User: Here is the target, an antitoxin Xre/MbcA/ParS-like toxin-binding domain-containing protein from Xanthomonadaceae: MKYGIVRQIANLAFQLDDNPEHVYRWITDEHVPALGDRRPIELIWEDQGELVLSFLSDLIGRNAPSTASSAGCDHSKRVSSPDIPQTQRAPSLA

And the starting nanobody: QVQLVESGGGVVQTGDSLMLSCTVSGHISSISNMGWFRQTPRKQREFVAAILELFDGTIYGNSVKGRFTVSRDNAKNMVYLRMNSLKPEDTAVYFCAVSESLSGAIRNPDIWDYWGQGTQVTVSS

Predicted structure:
């Protein structure tokens, strides 16, 4: 279901950015280096929306405040840069 | 092939509420956005609100945020604009629009494919 995959992608993207316009622009217009410099909407059209889901799931895992990362204030400032690979986060979906 | 008909416009007083309706008929793609623009004489159409098909998200123009609500009824193929706390500067012709192009430039009237003929809203002081 193409409709279902788009909604799942949007729901994950909303965990990173709760602005509907930012999420919409990201899905339709943003070329994502980690996805082969493709736009999420292109992957969805080609029945490869699961790649977009995996990308977002990974970003959410890295950015989630976690009790296991309680030193996150200091460490996450420095760690968010080095722990994010050359693969870019969604550009803050902004 | 797509037709849009706005209704619900009229003359109201400052502070009043008004709801506009737009009936969408004809064949549109399953992925489309529906929205509202407004225009005063000698100005370009101003973005008011949109509801995004991809995830039912809503986007509002800065001047109406917090006062207007866009919604849709998929069973009736209608889109609504609830306008609360109306001000004289909300006086305009309001247009319903549909976009089948999935461009991120949602605030730009040029990416919208189908337009209604408009309904006048006049807000007296």
């Amino acid at each position: 279901m193409k409709y279902g995959i788009v909604r799942q992608i949007a729901n994950l993207a909303f965990q990173l950015d709760d602005n509907p316009e930012h999420v919409y622009r990201w899905i339709t217009d943003e070329h994502v280096p980690a996805l082969g410099d493709r736009r999420p909407i292109e992957l969805i059209w080609e029945d490869q929306g699961e790649l977009v889901l995996s990308f977002l799931s990974d970003l959410i895992g890295r950015n989630a405040p976690s009790t296991a990362s309680s030193a996150g204030c200091d460490h996450s400032k420095r760690v968010s840069s080095p722990d994010i690979p050359q693969t870019q986060r969604a550009p803050s979906l902004a | 092939q797509v037709q849009l008909v706005e209704s619900g416009g009229g003359v109201v007083q400052t502070g009043d509420s008004l709801m506009l309706s737009c009936t969408v008929s004809g064949h549109i793609s399953s992925i489309s956005n529906m929205g509202w623009f407004r225009q005063t004489p000698r100005k370009q159409r101003e973005f008011v609100a949109a509801i995004l098909e991809l995830f039912d998200g809503t986007i509002y123009g800065n001047s109406v945020k917090g006062r207007f609500t866009v919604s849709r009824d998929n069973a009736k193929n209608m889109v609504y604009l609830r306008m609360n706390s109306l001000k004289p500067e909300d006086t305009a012709v309001y247009f319903c629009a549909v976009s089948e192009s999935l461009s991120g430039a949602i605030r730009n009237p040029d990416i919208w494919d189908y337009w209604g003929q408009g309904t006048q809203v006049t807000v007296s002081s």

Where do they meet?

Reply: The binder's CDR loops gather around target Tyr24, on a helical surface that includes Arg7 and Glu21. Numbering is sequential along each chain, without an antibody scheme. All structures and outcomes here are computed predictions rather than measurements.

User: Take serine in place of Gly57 in CDR2 and valine in place of Ile106 in CDR3. The glycine grazes target Pro20, and the isoleucine rests on Tyr24. Better, worse or a tie?

Reply: Far worse, as predicted, with no reliable pose. Either mutation could be responsible.

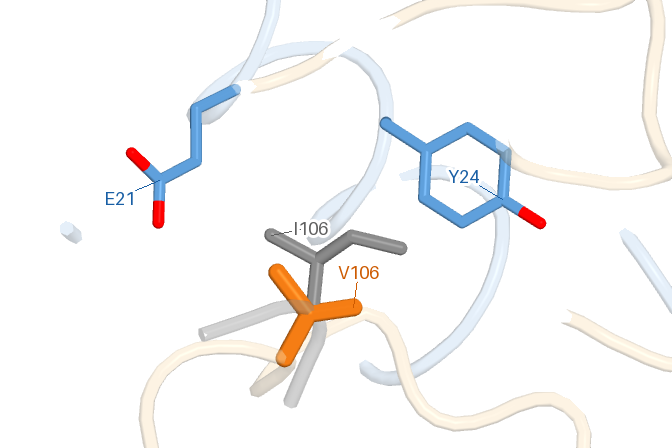
Valine (orange) in place of binder Ile106 (gray), with target Glu21 and Tyr24 (blue). These views use one predicted model apiece and draw its polar contacts as dashes; a bond that most other predictions lack is treated as absent in the text.

User: With histidine in place of Ile59, which lies against target Glu21, is the complex more or less stable?

Reply: Much less stable in the prediction, which finds no settled arrangement. A polar ring may fit poorly in the isoleucine's space.

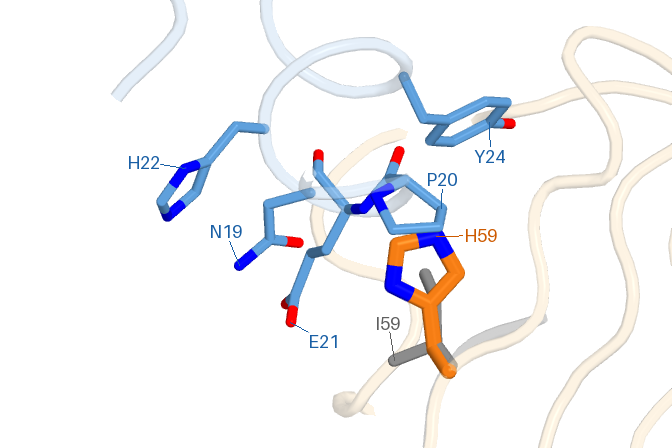
Histidine in place of Ile59, overlaid on the parent's pose near target Pro20 and Glu21.

User: Is valine in place of Ile111, a CDR3 residue without lasting target contact, an improvement or a regression?

Reply: Neither; predicted binding is on par. Valine also stays off the target, and the parent sequence stands.

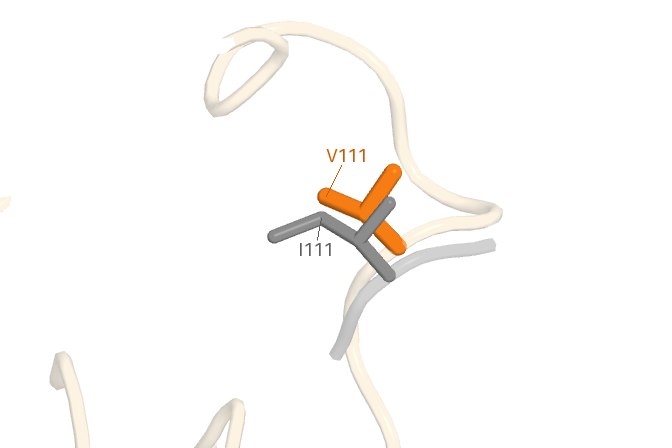
Valine in place of Ile111, with no target residue close enough to draw.

User: Binder Leu54 touches target Val6 and Tyr24, while binder Arg107 forms a salt bridge to Glu21. With alanine in place of Leu54 and glycine in place of Arg107, is binding more or less avid?

Reply: Far less avid, by prediction, with no dependable pose. Lost hydrophobic bulk and lost charge pairing could both contribute.

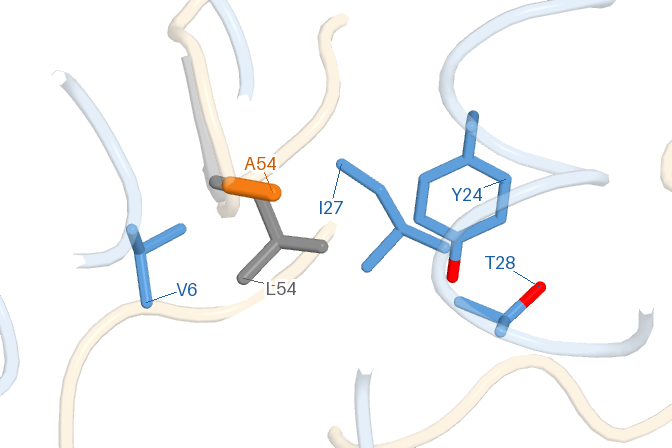
Alanine in place of Leu54, overlaid on the parent's pose near target Val6 and Tyr24.

User: How would you tag proline in place of Ser103, whose backbone hydrogen-bonds to target Tyr24?

Reply: Predicted worse, and its placement is uncertain. Proline lacks an amide hydrogen and restricts the backbone, either of which could disturb CDR3.

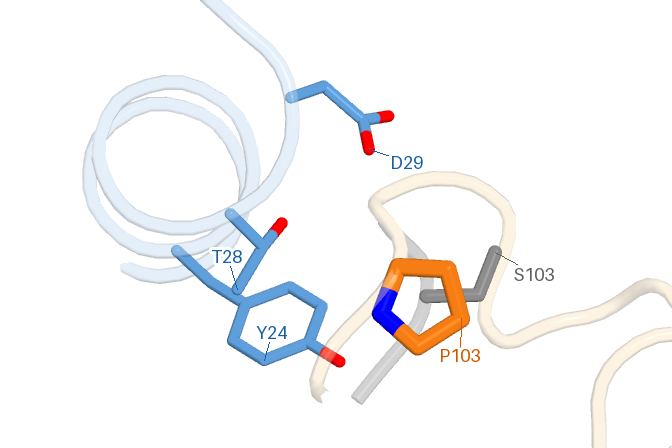
Proline in place of Ser103, with target Tyr24, Thr28 and Asp29.

User: Binder Ser32 in CDR1 has no steady contact, and Leu102 in CDR3 leans on target Ile41. What do alanine in place of Ser32 and asparagine in place of Leu102 do to stability?

Reply: The modelled complex is far more stable, and this mutant becomes the parent sequence. Asn102 hydrogen-bonds to target Tyr24 and packs against Tyr24, Thr28 and Ile41. Binder Leu54 gains target Ile27, while binder Ile106 loses Tyr24. The added hydrogen bond is a plausible cause, though the mutations arrive together.

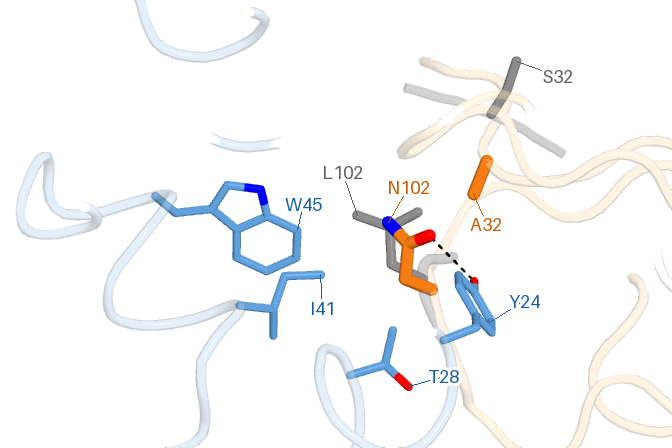
Asparagine in place of Leu102 and alanine in place of Ser32, with target Tyr24, Thr28 and Ile41.

User: Consider leucine in place of that Asn102, plus alanine in place of Gly104, whose backbone bonds to target Thr28 and Asp29. Improvement or regression?

Reply: A large predicted regression, without a credible pose. Leucine cannot make asparagine's hydrogen bond, and alanine may crowd the loop.

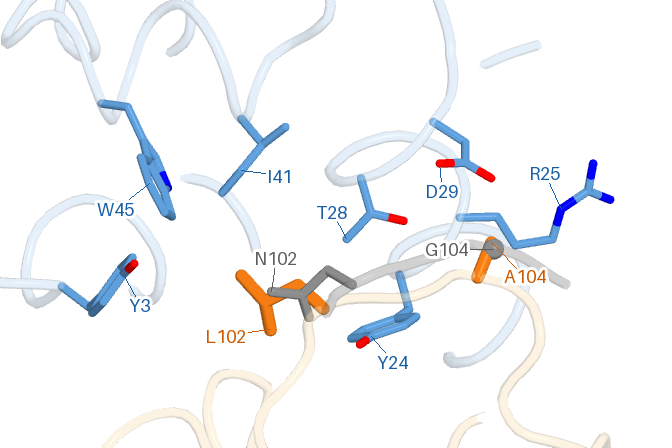
Alanine in place of Gly104 and leucine in place of Asn102, with target Tyr24, Thr28 and Asp29.

User: Binder Phe55 now touches target Ala10, Phe14, Val23, Tyr24 and Ile27. Does isoleucine in place of Phe55 tighten or loosen binding?

Reply: It tightens predicted binding and joins the parent sequence. Ile55 meets target Ala10, Pro20 and Tyr24, while target Arg7 gains a backbone hydrogen bond with binder Glu53 and packing from Asp56. The smaller hydrophobic side chain may let CDR2 settle closer.

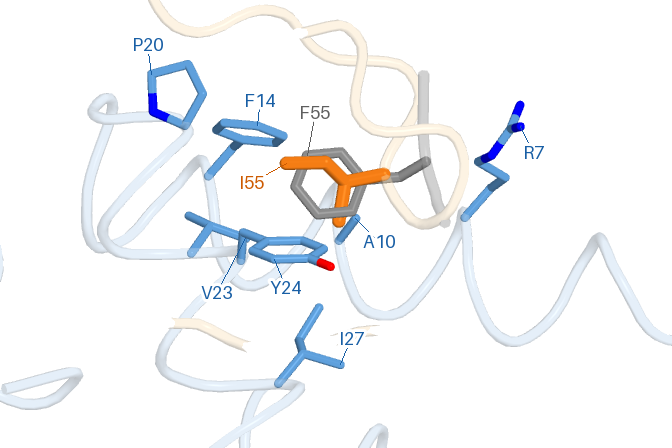
Isoleucine in place of Phe55, with target Arg7, Ala10, Pro20 and Tyr24.

User: Binder Asn102 still bonds to target Tyr24 and touches Ile41. How do you rate leucine in place of Asn102 with valine in place of the noncontacting Ile111?

Reply: Computed to be worse. Leu102 lies against target Ile41 and Trp45, but its position and binder Ser103 both lose their hydrogen bonds to Tyr24. Since Val111 alone ties in the starting sequence, losing asparagine is the likely cause.

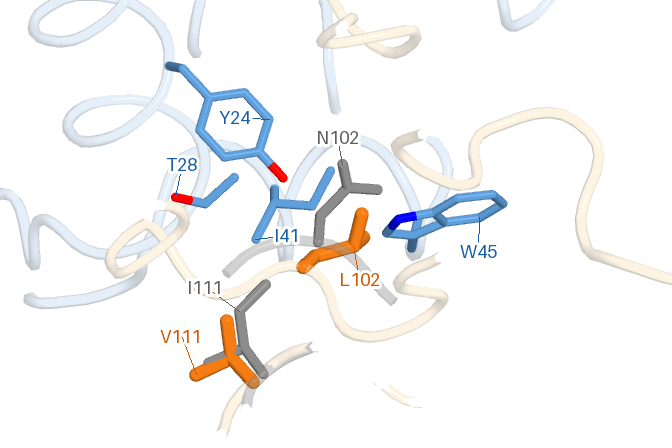
Leucine in place of Asn102 and valine in place of Ile111, with target Tyr24, Ile41 and Trp45.

User: In CDR1, Asn33 hydrogen-bonds to target Tyr24. Would methionine in place of Asn33 make the complex more or less stable?

Reply: Less stable, as modelled. Methionine touches Tyr24 without that bond, and the backbone bonds from binder Glu53 to target Arg7 and binder Gly104 to target Arg25 disappear. The tyrosine seems to prefer a polar partner here.

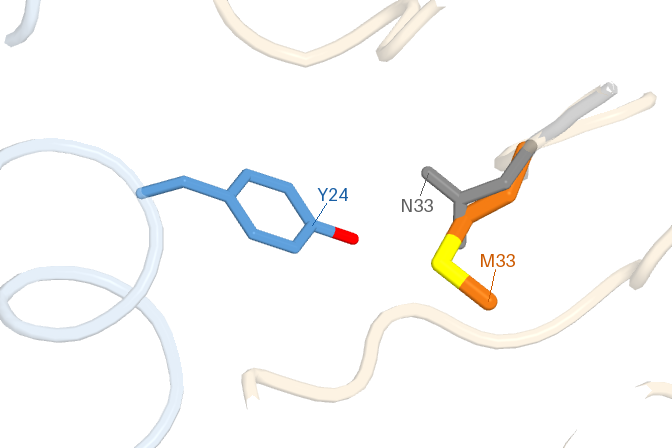
Methionine in place of Asn33, beside target Tyr24.

User: Binder Leu52 rests on target Tyr24, and binder Asp56 forms a salt bridge with Arg7. Are valine in place of Leu52 and glutamate in place of Asp56 a step forward or back?

Reply: A long step back in predicted binding. Both keep their contacts, yet the same backbone bonds to target Arg7 and Arg25 vanish. Altered side-chain lengths may shift the loops, though the contacts hardly explain so large a drop.

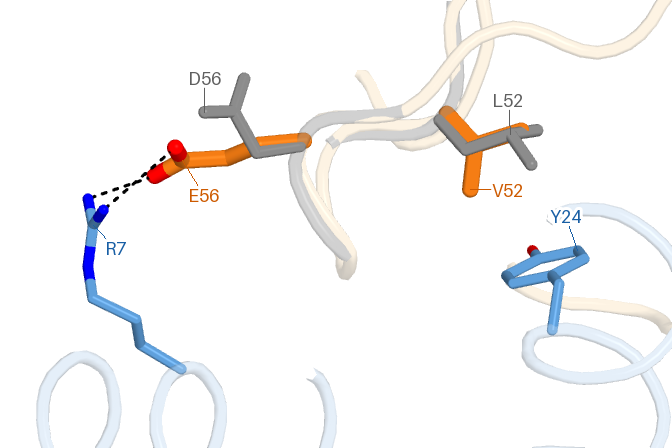
Glutamate in place of Asp56 and valine in place of Leu52, with target Arg7 and Tyr24.

User: In this parent, binder Ile106 again touches target Tyr24. With only valine in place of Ile106, does the mutant bind more or less avidly?

Reply: About equally avidly, by prediction, so the parent stays. Valine keeps the contact. That casts suspicion on Ser57 in the first mutant, although the parent differs.

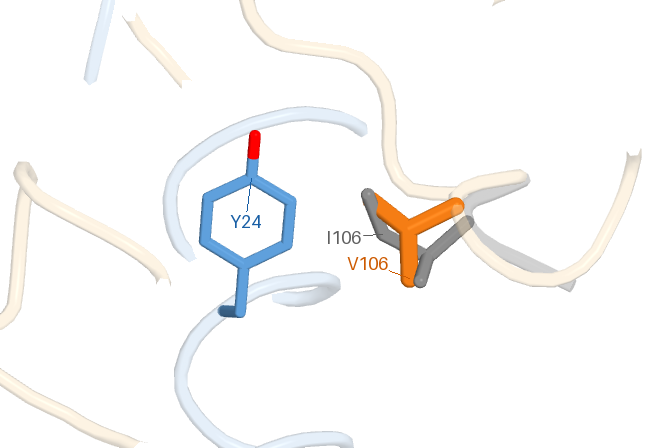
Valine in place of Ile106, beside target Tyr24.

User: What about tyrosine in place of Glu53, which has that backbone bond to target Arg7: better, worse or a tie?

Reply: A predicted tie, and it is not kept. Tyr53 makes no persistent contact, and binder Asp56 loses its packing against Arg7, so those interactions appear dispensable.

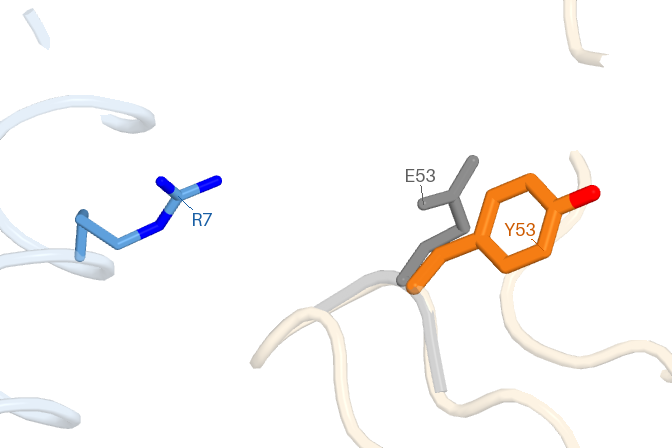
Tyrosine in place of Glu53, with target Arg7.

User: Binder Asp56 pairs with target Arg7, and binder Ile59 touches Glu21. How stable is the complex with phenylalanine in place of Asp56 and histidine in place of Ile59?

Reply: Far less stable in the prediction, with no trustworthy pose. The salt bridge becomes impossible, but His59 alone is already damaging, so phenylalanine's share is unknown.

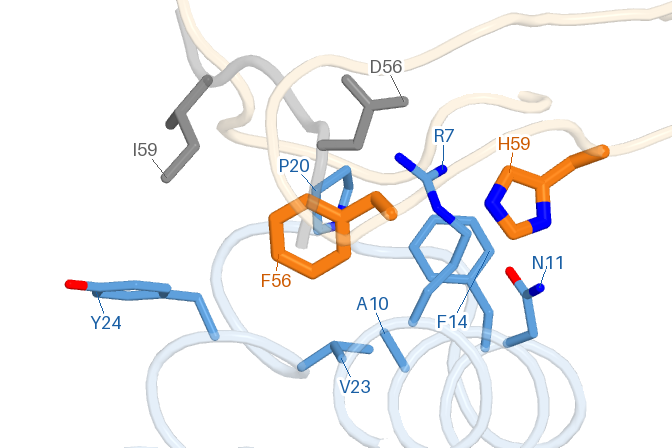
Phenylalanine in place of Asp56 and histidine in place of Ile59, with target Arg7, Phe14 and Pro20.

User: Is tryptophan in place of Ile106, against target Tyr24, an improvement or a regression?

Reply: A predicted regression. Tryptophan reaches target Glu21, Tyr24 and Arg25, but binder Arg107 stops packing against Glu21. The large ring may displace its neighbour.

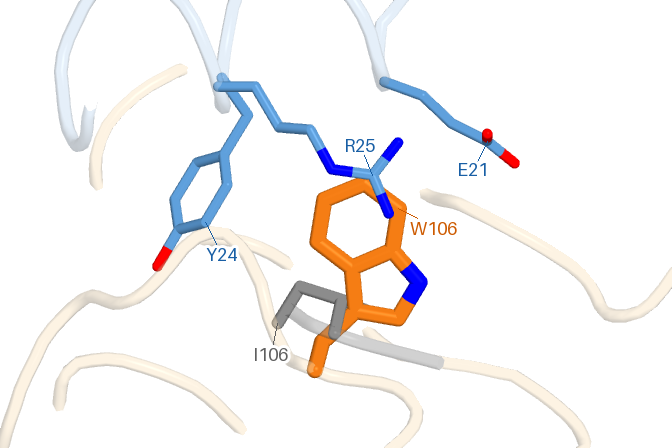
Tryptophan in place of Ile106, with target Glu21, Tyr24 and Arg25.

User: Binder Asn33 bonds to target Tyr24, and binder Ile55 covers Ala10, Pro20 and Tyr24. Do alanine in place of Asn33 and phenylalanine in place of Ile55 strengthen or weaken binding?

Reply: They greatly weaken predicted binding, leaving no convincing pose. Earlier parents dock with Phe55, so losing the asparagine probably adds to the damage.

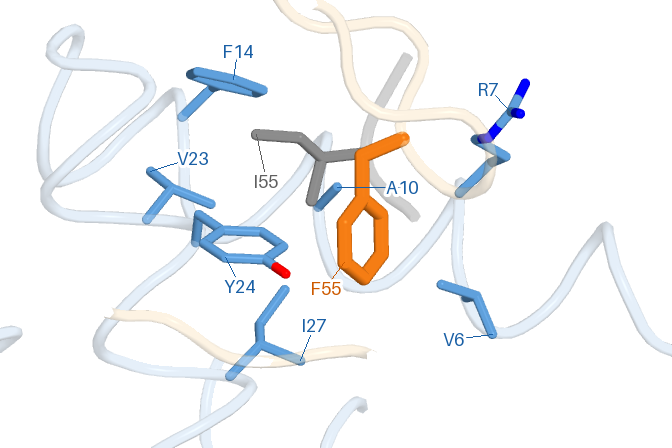
Phenylalanine in place of Ile55, overlaid on the parent's pose near target Ala10, Phe14 and Tyr24.

User: How would you tag threonine in place of Leu54, which touches target Val6, Tyr24 and Ile27, with glutamate in place of that same Ile55?

Reply: Far worse by prediction, with no well-defined pose. Both put polar groups against a largely hydrophobic patch, where shedding water is probably costly.

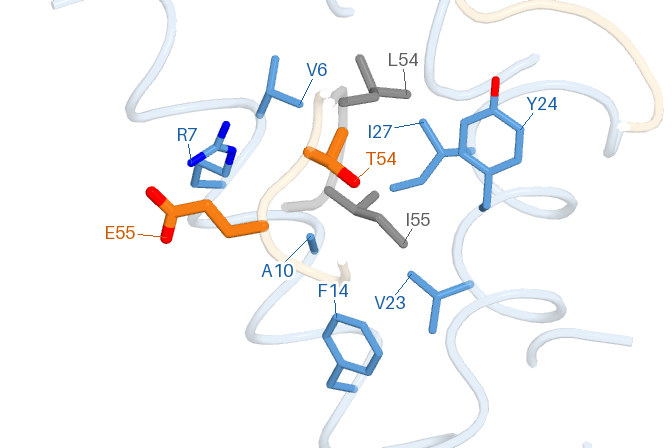
Glutamate in place of Ile55 and threonine in place of Leu54, overlaid on the parent's pose near target Val6, Ala10 and Tyr24.

User: Which design comes out best, and what does this target want?

Reply: The best has alanine in place of Ser32, isoleucine in place of Phe55 and asparagine in place of Leu102, and is predicted to bind far better than the start: QVQLVESGGGVVQTGDSLMLSCTVSGHISSIANMGWFRQTPRKQREFVAAILELIDGTIYGNSVKGRFTVSRDNAKNMVYLRMNSLKPEDTAVYFCAVSESNSGAIRNPDIWDYWGQGTQVTVSS

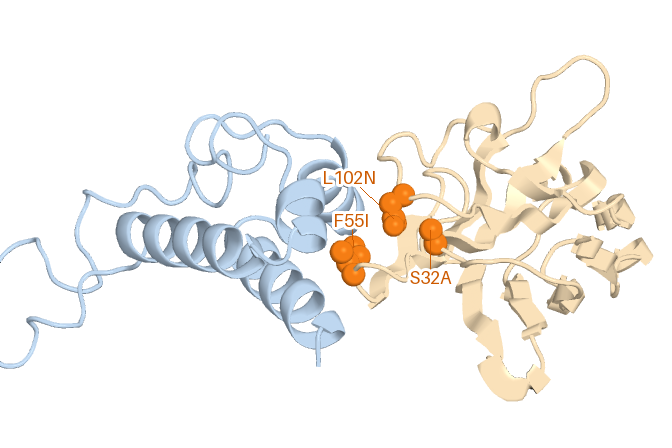
The final complex, with the target pale blue, the binder pale orange and the changed side chains as orange spheres.

The predictions favor surrounding target Tyr24 with hydrogen bonds from binder Asn33, Asn102 and the Ser103 backbone, and with aliphatic packing from Leu52, Leu54 and Ile55. On the flanks, binder Asp56 and Arg107 pair with target Arg7 and Glu21, though neither is mutated alone. Binder position 106 takes isoleucine or valine, and positions 53 and 111 tolerate the changes tried.

They disfavor methionine at binder position 33, histidine at 59, proline at 103 and tryptophan at 106. Less certainly, since the evidence comes from paired mutations, they favor keeping Gly57 and Gly104 and avoiding polar side chains at 54 and 55.